Scientist: The target is a ParB-like nuclease from Sphingomonadaceae, possibly just one domain of it. Its site combines helix, strand and loop surfaces.

Target sequence: MSTRNERRQRKKQLGRRVLDHPVTKRMKRNLREGGKAATEVFRLEGETPERHLYFDVYSMKKWAEAHGQLVVSTLCWERVNRMRSNGAIDEDRLANHTTKQQMEPIIIGIDAAGPGEDQILDGSHRFFAYAMAASAAGMEGAPLPLPAYALEPAEWRQFLIPRFIAKAMRFDETDDDMSADVADGFRA

Starting minibinder: DEELKERFRSIYNSLQKEMEALEERASSDEVTERERERRRRQAIIIALALMFILFIAAEEFNR

The two are predicted to dock like this:
């Protein structure tokens, strides 16, 4: 198949393709401007690592605040139960929100989990804490309206990190602190 | 206190119905863009109030 030299040349080409990519440049700029916290990545898990989606959350939040329309979104308890069963919720993070942070709008990606299936792209822990407060107040199962930016596919797609970049940065290999891994990847 | 919980539930449901009415009116083809935006802002204010009183109620009911 490929010679050793051909494989080495392909790796060099991939490295330049990654480094010159607009998404890489944007996230390096984010790191310089806002540090480690500004390199937050959300991984939407697919059936296999090749189907995962990765979102540049910092850029998406700034865009939504500048250009998005704030709406009321009403989320269902099936989503709460799914989040609970998937282990996606870090209980320590639930306890550490200020009231101001808790009242901040979430971001929803329309069709981001598939056709007709919307996905919380930012604010999953804030929504879950809201649902847990509803349960504690005796309102389990009630509608849970909250402010949200609902982004259409053409809007949230601009914040996707291409899979070849995510692979080169090794986002698909760890569930640990993604911000630390992203920062290390972009410093090189 | 069961009486407090039932009073809270009644208030919550009343505000939720008002918000639903605002959203239903906002979807009408006959409303102006300015009126649609006004009703949207009102619905957001109600949603924030619901969230706020819900967190307060959750603390009160679990003491």
């Amino acid at each position: 198949m490929s010679t050793r030299n051909e494989r080495r040349q392909r790796k060099k080409q991939l490295g330049r393709r990654v480094l010159d990519h607009p998404v890489t440049k944007r996230m390096k700029r984010n790191l310089r401007e806002g540090g480690k916290a500004a390199t937050e990545v959300f991984r939407l898990e697919g059936e296999t690592p090749e189907r995962h989606l990765y979102f540049d959350v910092y850029s998406m939040k700034k865009w939504a605040e500048a250009h998005g329309q704030l709406v009321v979104s009403t989320l269902c308890w099936e989503r709460v139960n799914r989040m609970r069963s998937n282990g996606a919720i870090d209980e320590d993070r639930l306890a550490n929100h200020t009231t101001k942070q808790q009242m901040e709008p979430i971001i929803i990606g329309i069709d981001a989990a598939g056709p007709g299936e919307d996905q919380i792209l930012d604010g999953s822990h804030r929504f879950f804490a809201y649902a847990m407060a509803a349960s504690a107040a005796g309102m389990e199962g009630a509608p849970l309206p909250l402010p949200a930016y609902a982004l259409e596919p053409a809007e949230w797609r601009q914040f996707l990190i291409p899979r070849f970049i995510a692979k080169a940065m090794r986002f698909d290999e760890t569930d640990d602190d993604m911000s630390a891994d992203v920062a290390d990847g972009f410093r090189a | 206190d069961e009486e407090l919980k039932e009073r809270f539930r009644s208030i919550y449901n009343s505000l939720q119905k008002e918000m639903e009415a605002l959203e239903e009116r906002a979807s009408s083809d006959e409303v102006t863009e300015r009126e649609r935006e006004r009703r949207r802002r009102q619905a957001i204010i109600i949603a924030l109030a619901l969230m706020f009183i819900l967190f307060i109620a959750a603390e009160e009911f679990n003491r």

What does the binder meet there?

Colleague: Mostly nonpolar side chains. Binder helix 2 runs from the target's strand residues Leu70, Val71, Val72 and Pro145 to a helical face bearing Met103, Tyr130 and Ala133. Helix 1 reaches the loop around Met139. Residues numbered up to 63 here are the binder's, and higher ones the target's. Every structure and outcome we discuss is computed, not measured.

Scientist: The first step is Phe8Tyr + Gln16Glu. Phe8 touches the target's Ala137 and Met139, and Gln16 meets Pro143 and Pro145. What happens?

Colleague: Predicted affinity falls. Neither new residue keeps a steady contact, and binder Tyr12 and Asn62 lose hydrogen bonds to the target backbone. An added hydroxyl and charge may suit these nonpolar partners poorly.

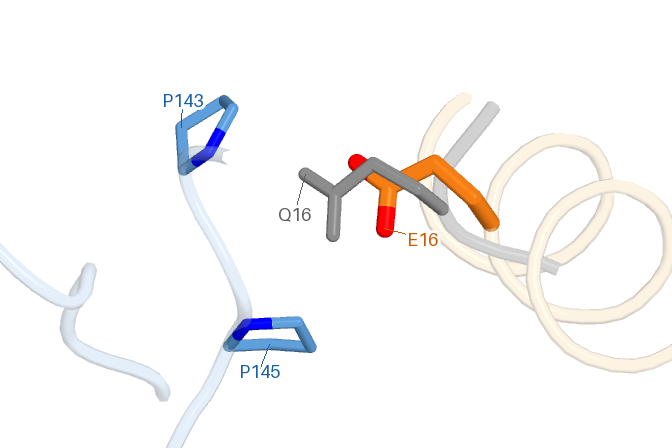
Gln16Glu near Pro143 and Pro145, with the old side chain gray, the new one orange and target residues blue. In every panel, a dashed line is a polar contact in that particular model; some don't hold up in repeat predictions, and the text doesn't count them.

Scientist: What about Leu48Val + Phe55Val + Ala58Tyr? Leu48 contacts Met103 and Pro147, Phe55 spans Gln102, Ala129, Tyr130 and Ala133, and Ala58 faces Ala133.

Colleague: A large predicted loss, with no reliable placement of the binder. Removing the broad ring at 55 or crowding position 58 could be responsible.

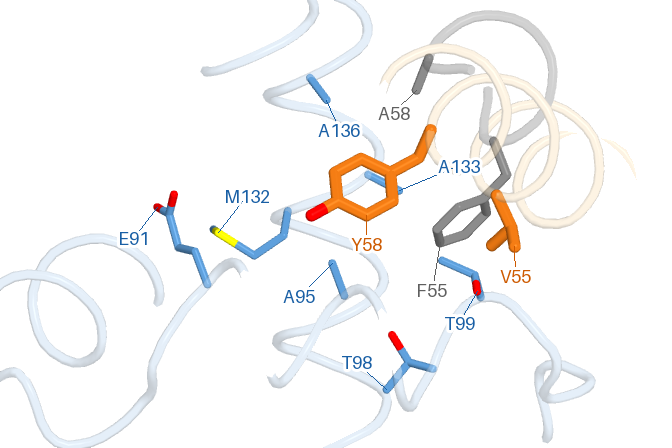
Phe55Val and Ala58Tyr, with target residues including Thr99, Met132, Ala133 and Ala136.

Scientist: Next is Glu37Lys + Ile44Val + Leu48Ala. Glu37 has no steady partner, Ile44 lies along Leu70, Val71 and Val72, and Leu48 still meets Met103 and Pro147.

Colleague: Predicted affinity rises, making this the current lead. Val44 keeps Leu70 and Val71, Ala48 only grazes its partners, and Lys37 stays free. Binder Ala47 gains Leu146 and Met51 gains Pro147, so smaller side chains may let helix 2 settle against the strand.

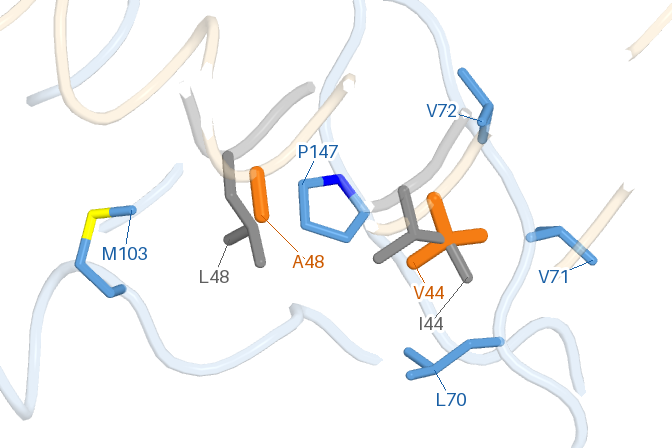
Ile44Val and Leu48Ala beside Leu70, Val71, Val72, Met103 and Pro147.

Scientist: And Met19Val + Leu50Trp + Ala58Met? Met19 covers Val72 and Pro145, Leu50 brushes Pro145, and Ala58 sits against Ala133.

Colleague: That is predicted to be severely damaging, and no dependable complex emerges. Valine may lack methionine's reach, or the two enlarged side chains may not fit.

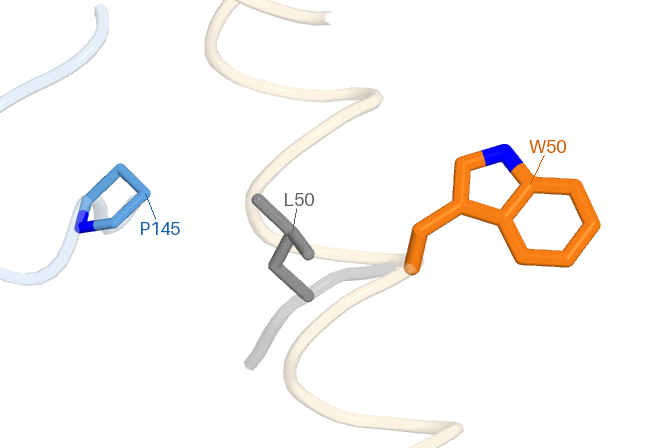
Leu50Trp near Pro145, with the variant overlaid on the earlier design's pose.

Scientist: Consider Glu23Leu + Arg39Tyr. Glu23 touches Val72, while Arg39 has no lasting target contact.

Colleague: The pair is computed to be favorable and joins the current lead. Leu23 still meets Val72, and Tyr39 finds no partner. Leucine plausibly suits a valine neighbor better than a carboxylate does, though Tyr39 could contribute indirectly.

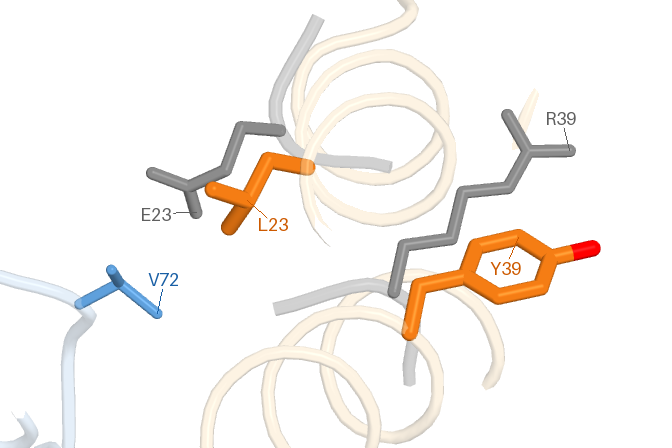
Glu23Leu and Arg39Tyr, shown with the target's Val72.

Scientist: How does Phe8Gly + Leu23Glu + Leu54Ile fare? Phe8 rests on Met139, Leu23 on Val72, and Leu54 on Tyr130, Ala133 and Ala134.

Colleague: It is expected to reduce affinity. Ile54 adds Met139 and Glu23 keeps Val72, but Gly8 loses contact and binder Tyr12 leaves Leu144. Glycine removes the ring and may loosen helix 1, while glutamate returns a charge to a nonpolar spot.

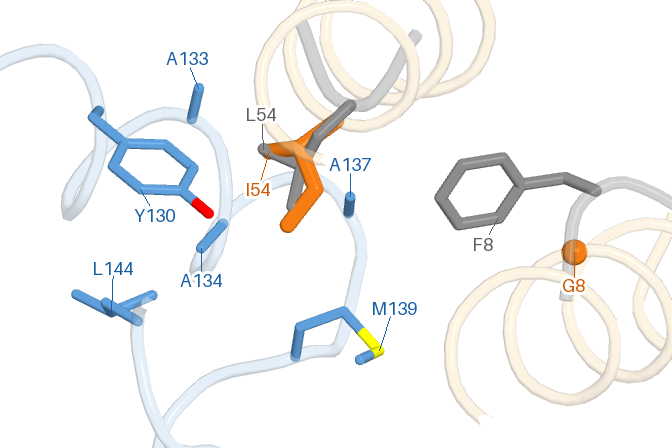
Leu54Ile and Phe8Gly around Tyr130, Ala133, Ala134, Ala137, Met139 and Leu144.

Scientist: Then Tyr12Asp + Phe55Leu? Tyr12 lies on Met139 and Leu144, and Phe55 bridges Gln102, Ala129, Tyr130 and Ala133.

Colleague: Predicted affinity falls sharply. Asp12 hardly reaches Met139, Leu55 retains only Gln102, and Asn62 loses its hydrogen bond. Both rings probably cover surface that smaller side chains cannot.

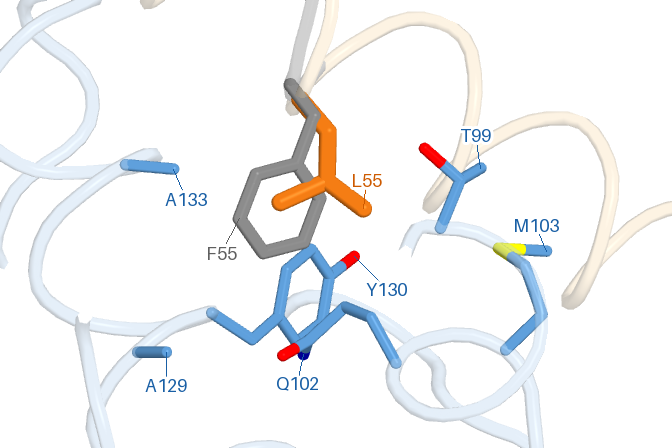
Phe55Leu among Thr99, Gln102, Met103, Ala129, Tyr130 and Ala133.

Scientist: Take Tyr12Trp + Phe52Gln + Ala58Leu. Tyr12 has those same partners, Phe52 touches Thr99 and Met103, and Ala58 faces Ala133.

Colleague: This step is computed to be unfavorable. Trp12 adds Tyr130 and Leu58 adds Ala136, but Gln52 lets go of Thr99, and Asn62 loses its bond to the Ala136 backbone. Bulk at 58 may displace the helix end, so more contact need not mean a better fit.

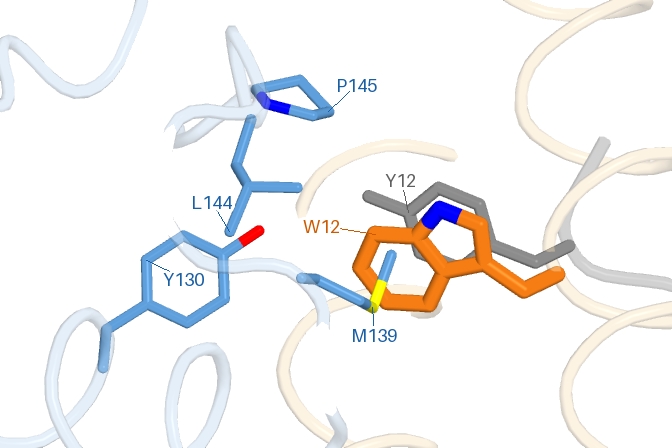
Tyr12Trp with Tyr130, Met139, Leu144 and Pro145.

Scientist: What of Asp29Pro + Phe55Tyr? Asp29 is a loop residue without steady target contact, and Phe55 lies across Gln102, Ala129, Tyr130 and Ala133.

Colleague: They are predicted to be tolerated, with about the same affinity, and the current lead stays. Pro29 remains free, while Tyr55 trades Ala129 for Met103. Keeping an aromatic ring apparently preserves the fit.

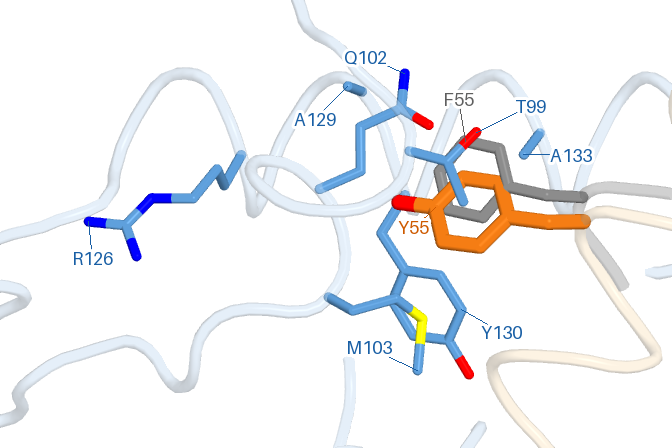
Phe55Tyr among Gln102, Met103, Arg126, Ala129, Tyr130 and Ala133.

Scientist: Now Phe8Tyr + Arg9Ser. Phe8 contacts Met139, and Arg9 skims Ala137 and Gly138.

Colleague: A predicted loss. Neither replacement holds a steady contact. The tyrosine hydroxyl may again be unwelcome near Met139, although serine's shorter reach could also matter.

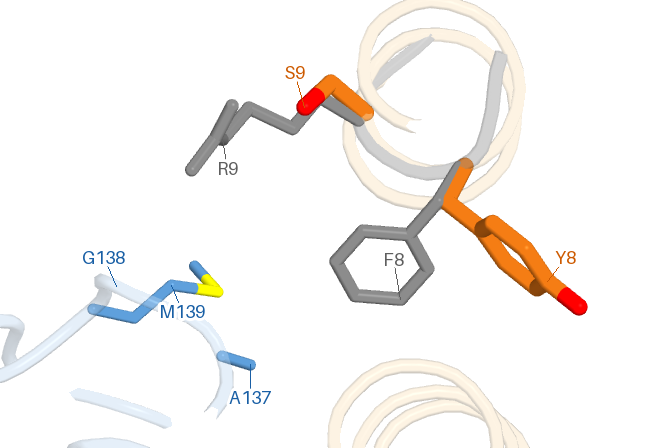
Phe8Tyr and Arg9Ser beside Ala137, Gly138 and Met139.

Scientist: How about Ala48Tyr + Met51Asn + Ala58Leu? Ala48 lightly touches Met103 and Pro147, Met51 lies against Met103 and Tyr130, and Ala58 meets Ala133.

Colleague: Predicted affinity falls, although Asn51 hydrogen-bonds to Gln102 and Tyr48 contacts Leu70, Met103 and Pro147. Leu58 has no steady partner, and binder Phe8, Tyr12 and Phe61 lose nonpolar contacts. The added bulk may shift the binder, at a cost the new hydrogen bonds do not repay.

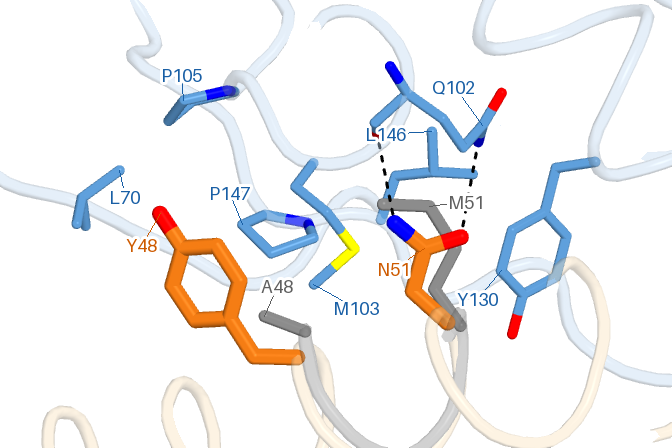
Met51Asn and Ala48Tyr near Leu70, Gln102, Met103, Tyr130 and Pro147.

Scientist: Next comes Asn13Asp + Leu50Ile + Leu54Val. Asn13 has no steady partner, Leu50 grazes Pro145, and Leu54 touches Tyr130, Ala133 and Ala134.

Colleague: A predicted gain, and all three enter the current lead. Ile50 engages Pro145, Val54 keeps the old partners and adds Leu144, and Asp13 stays free. Binder Ala47 also gains Pro145, and Phe55 gains Met103. The compact valine may allow closer seating, but its share is not isolated.

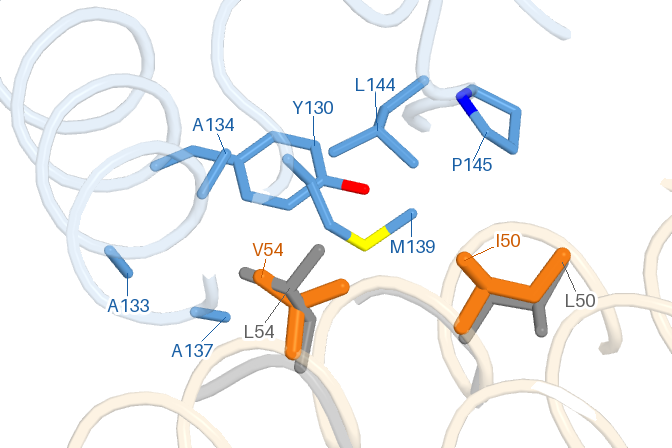
Leu54Val and Leu50Ile with Tyr130, Ala133, Ala134, Leu144 and Pro145.

Scientist: And Ala47Phe + Val54Ser + Phe55Pro? Ala47 nestles among Val72, Pro145, Leu146 and Pro147, while Val54 and Phe55 both contact Tyr130 and Ala133.

Colleague: This is expected to reduce affinity greatly, and the binder's position becomes uncertain. Phenylalanine probably overfills a tight space, serine gives up nonpolar surface, and proline can disrupt the helix. Any of these might suffice.

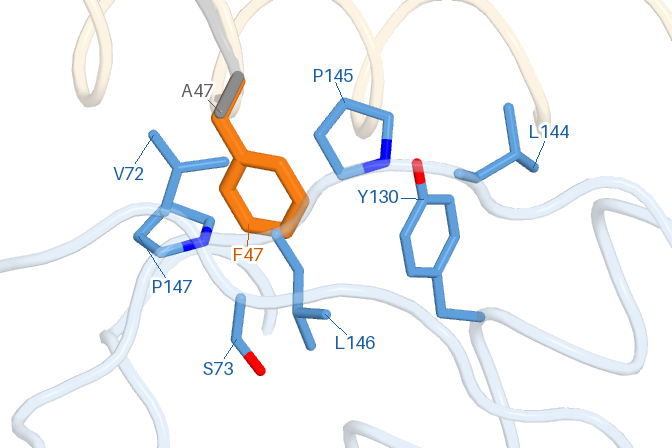
Ala47Phe near Val72, Pro145, Leu146 and Pro147, with the variant overlaid on the earlier design's pose.

Scientist: What happens with Phe8Tyr + Arg9Leu + Ala58Gln? Phe8 touches Met139, Arg9 now lacks a steady partner, and Ala58 meets Ala133 and Ala136.

Colleague: It is computed to be unfavorable. Leu9 reaches Met139, but Tyr8 only brushes it. Gln58 keeps just Ala133, and Asn62 loses its hydrogen bond. This fits a preference for phenylalanine at 8, little room at 58, or both.

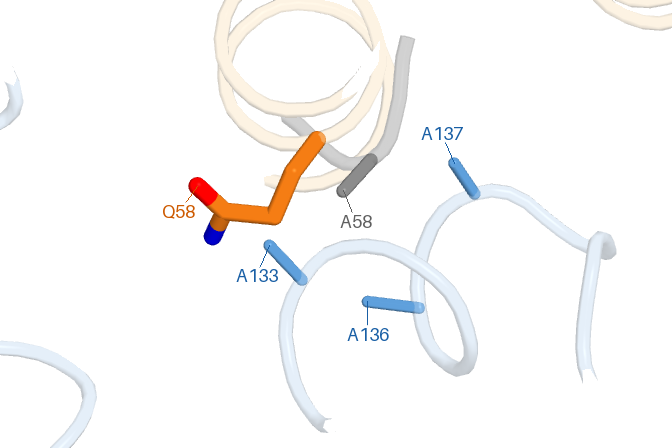
Ala58Gln beside Ala133, Ala136 and Ala137.

Scientist: Then Met19Leu + Met51Val + Val54Leu? Met19 covers Val72 and Pro145, Met51 meets Met103 and Tyr130, and Val54 touches Tyr130, Ala133, Ala134 and Leu144.

Colleague: Predicted affinity falls. Leu19 keeps both partners, Val51 swaps Met103 for Leu146, and Leu54 loses both alanines. Binder Phe8, Phe55 and Ala58 also shed contacts, perhaps because the longer leucine at 54 props the helix away.

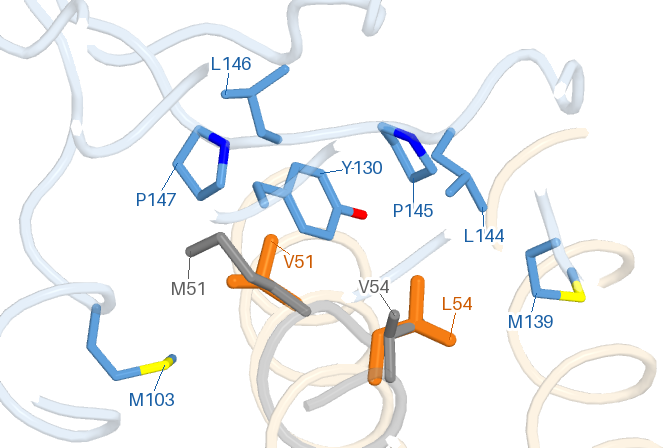
Val54Leu and Met51Val among Met103, Tyr130, Leu144 and Leu146.

Scientist: What about Lys5Arg + Glu33Pro + Met51Val? Only Met51 has steady partners, Met103 and Tyr130.

Colleague: Predicted affinity is essentially unchanged, so the current lead stands. Val51 keeps both and adds Leu146, while Arg5 and Pro33 stay free. Valine seems acceptable here, which points toward Val54Leu or Met19Leu as the cause of the previous loss.

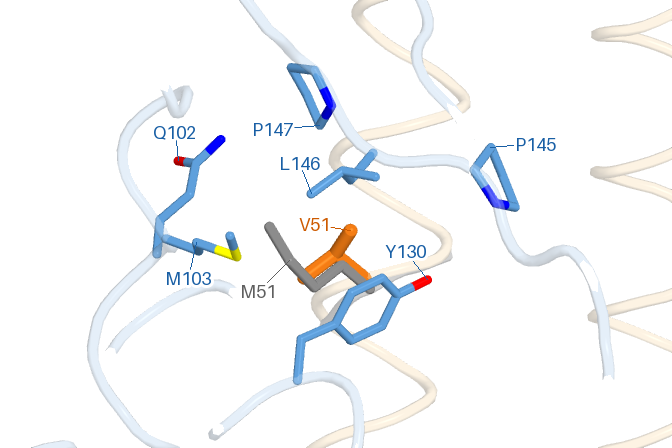
Met51Val with Gln102, Met103, Tyr130 and Leu146.

Scientist: And Phe52Leu + Val54Leu + Arg63Ser? Phe52 touches Thr99, Val54 meets Tyr130, Ala133, Ala134 and Leu144, and Arg63 has no steady contact.

Colleague: A predicted loss. Leu52 takes Met103 in place of Thr99, and Ser63 stays free. Leu54 reaches Ala137 and Met139 but leaves Ala133. Leucine again seems a poorer fit than valine, though losing the ring at 52 may contribute.

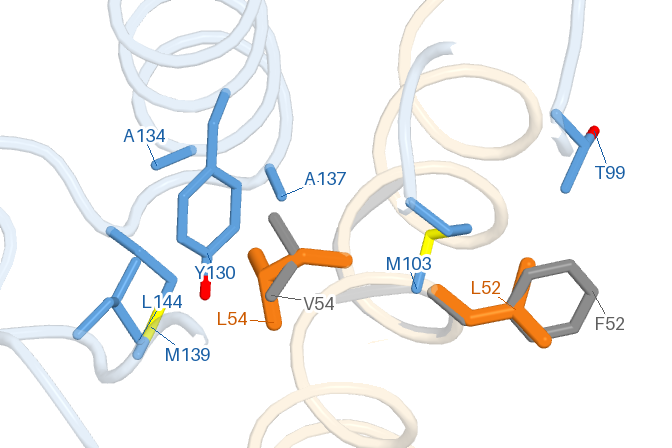
Val54Leu and Phe52Leu near Thr99, Met103, Tyr130, Ala134, Ala137 and Met139.

Scientist: Which design comes out best overall?

Colleague: The current lead, carrying Asn13Asp + Glu23Leu + Glu37Lys + Arg39Tyr + Ile44Val + Leu48Ala + Leu50Ile + Leu54Val. Its predicted affinity is far above the starting design's, and its interface is modelled with confidence.

Final sequence: DEELKERFRSIYDSLQKEMEALLERASSDEVTERERKRYRRQAVIIAAAIMFIVFIAAEEFNR

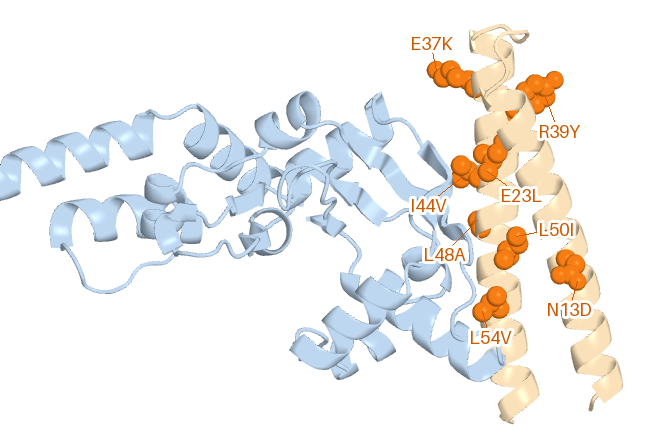
The final complex, with the target pale blue, the binder pale orange and side chains that differ from the start as orange spheres.

Scientist: So what does this target want from a binder?

Colleague: The predictions favor a close nonpolar fit, though these preferences are inferred from grouped replacements. On binder helix 2, compact Val44, Ala47, Ala48 and Ile50 suit the target's strands. Position 51 takes methionine or valine, Val54 fits beside Tyr130, and position 55 wants phenylalanine or tyrosine. Phe52 and Phe61 cover Thr99 and Ala137, and a small Ala58 seems to help Asn62 bond to the Ala136 backbone. On helix 1, the predictions favor Phe8 and Tyr12 against Met139, with nonpolar Met19 and Leu23 against Val72. They argue against bulk at 47, 48 and 58, losing the rings at 8, 12 or 55, proline within the contact stretch of helix 2, and polar groups in place of nonpolar contacts.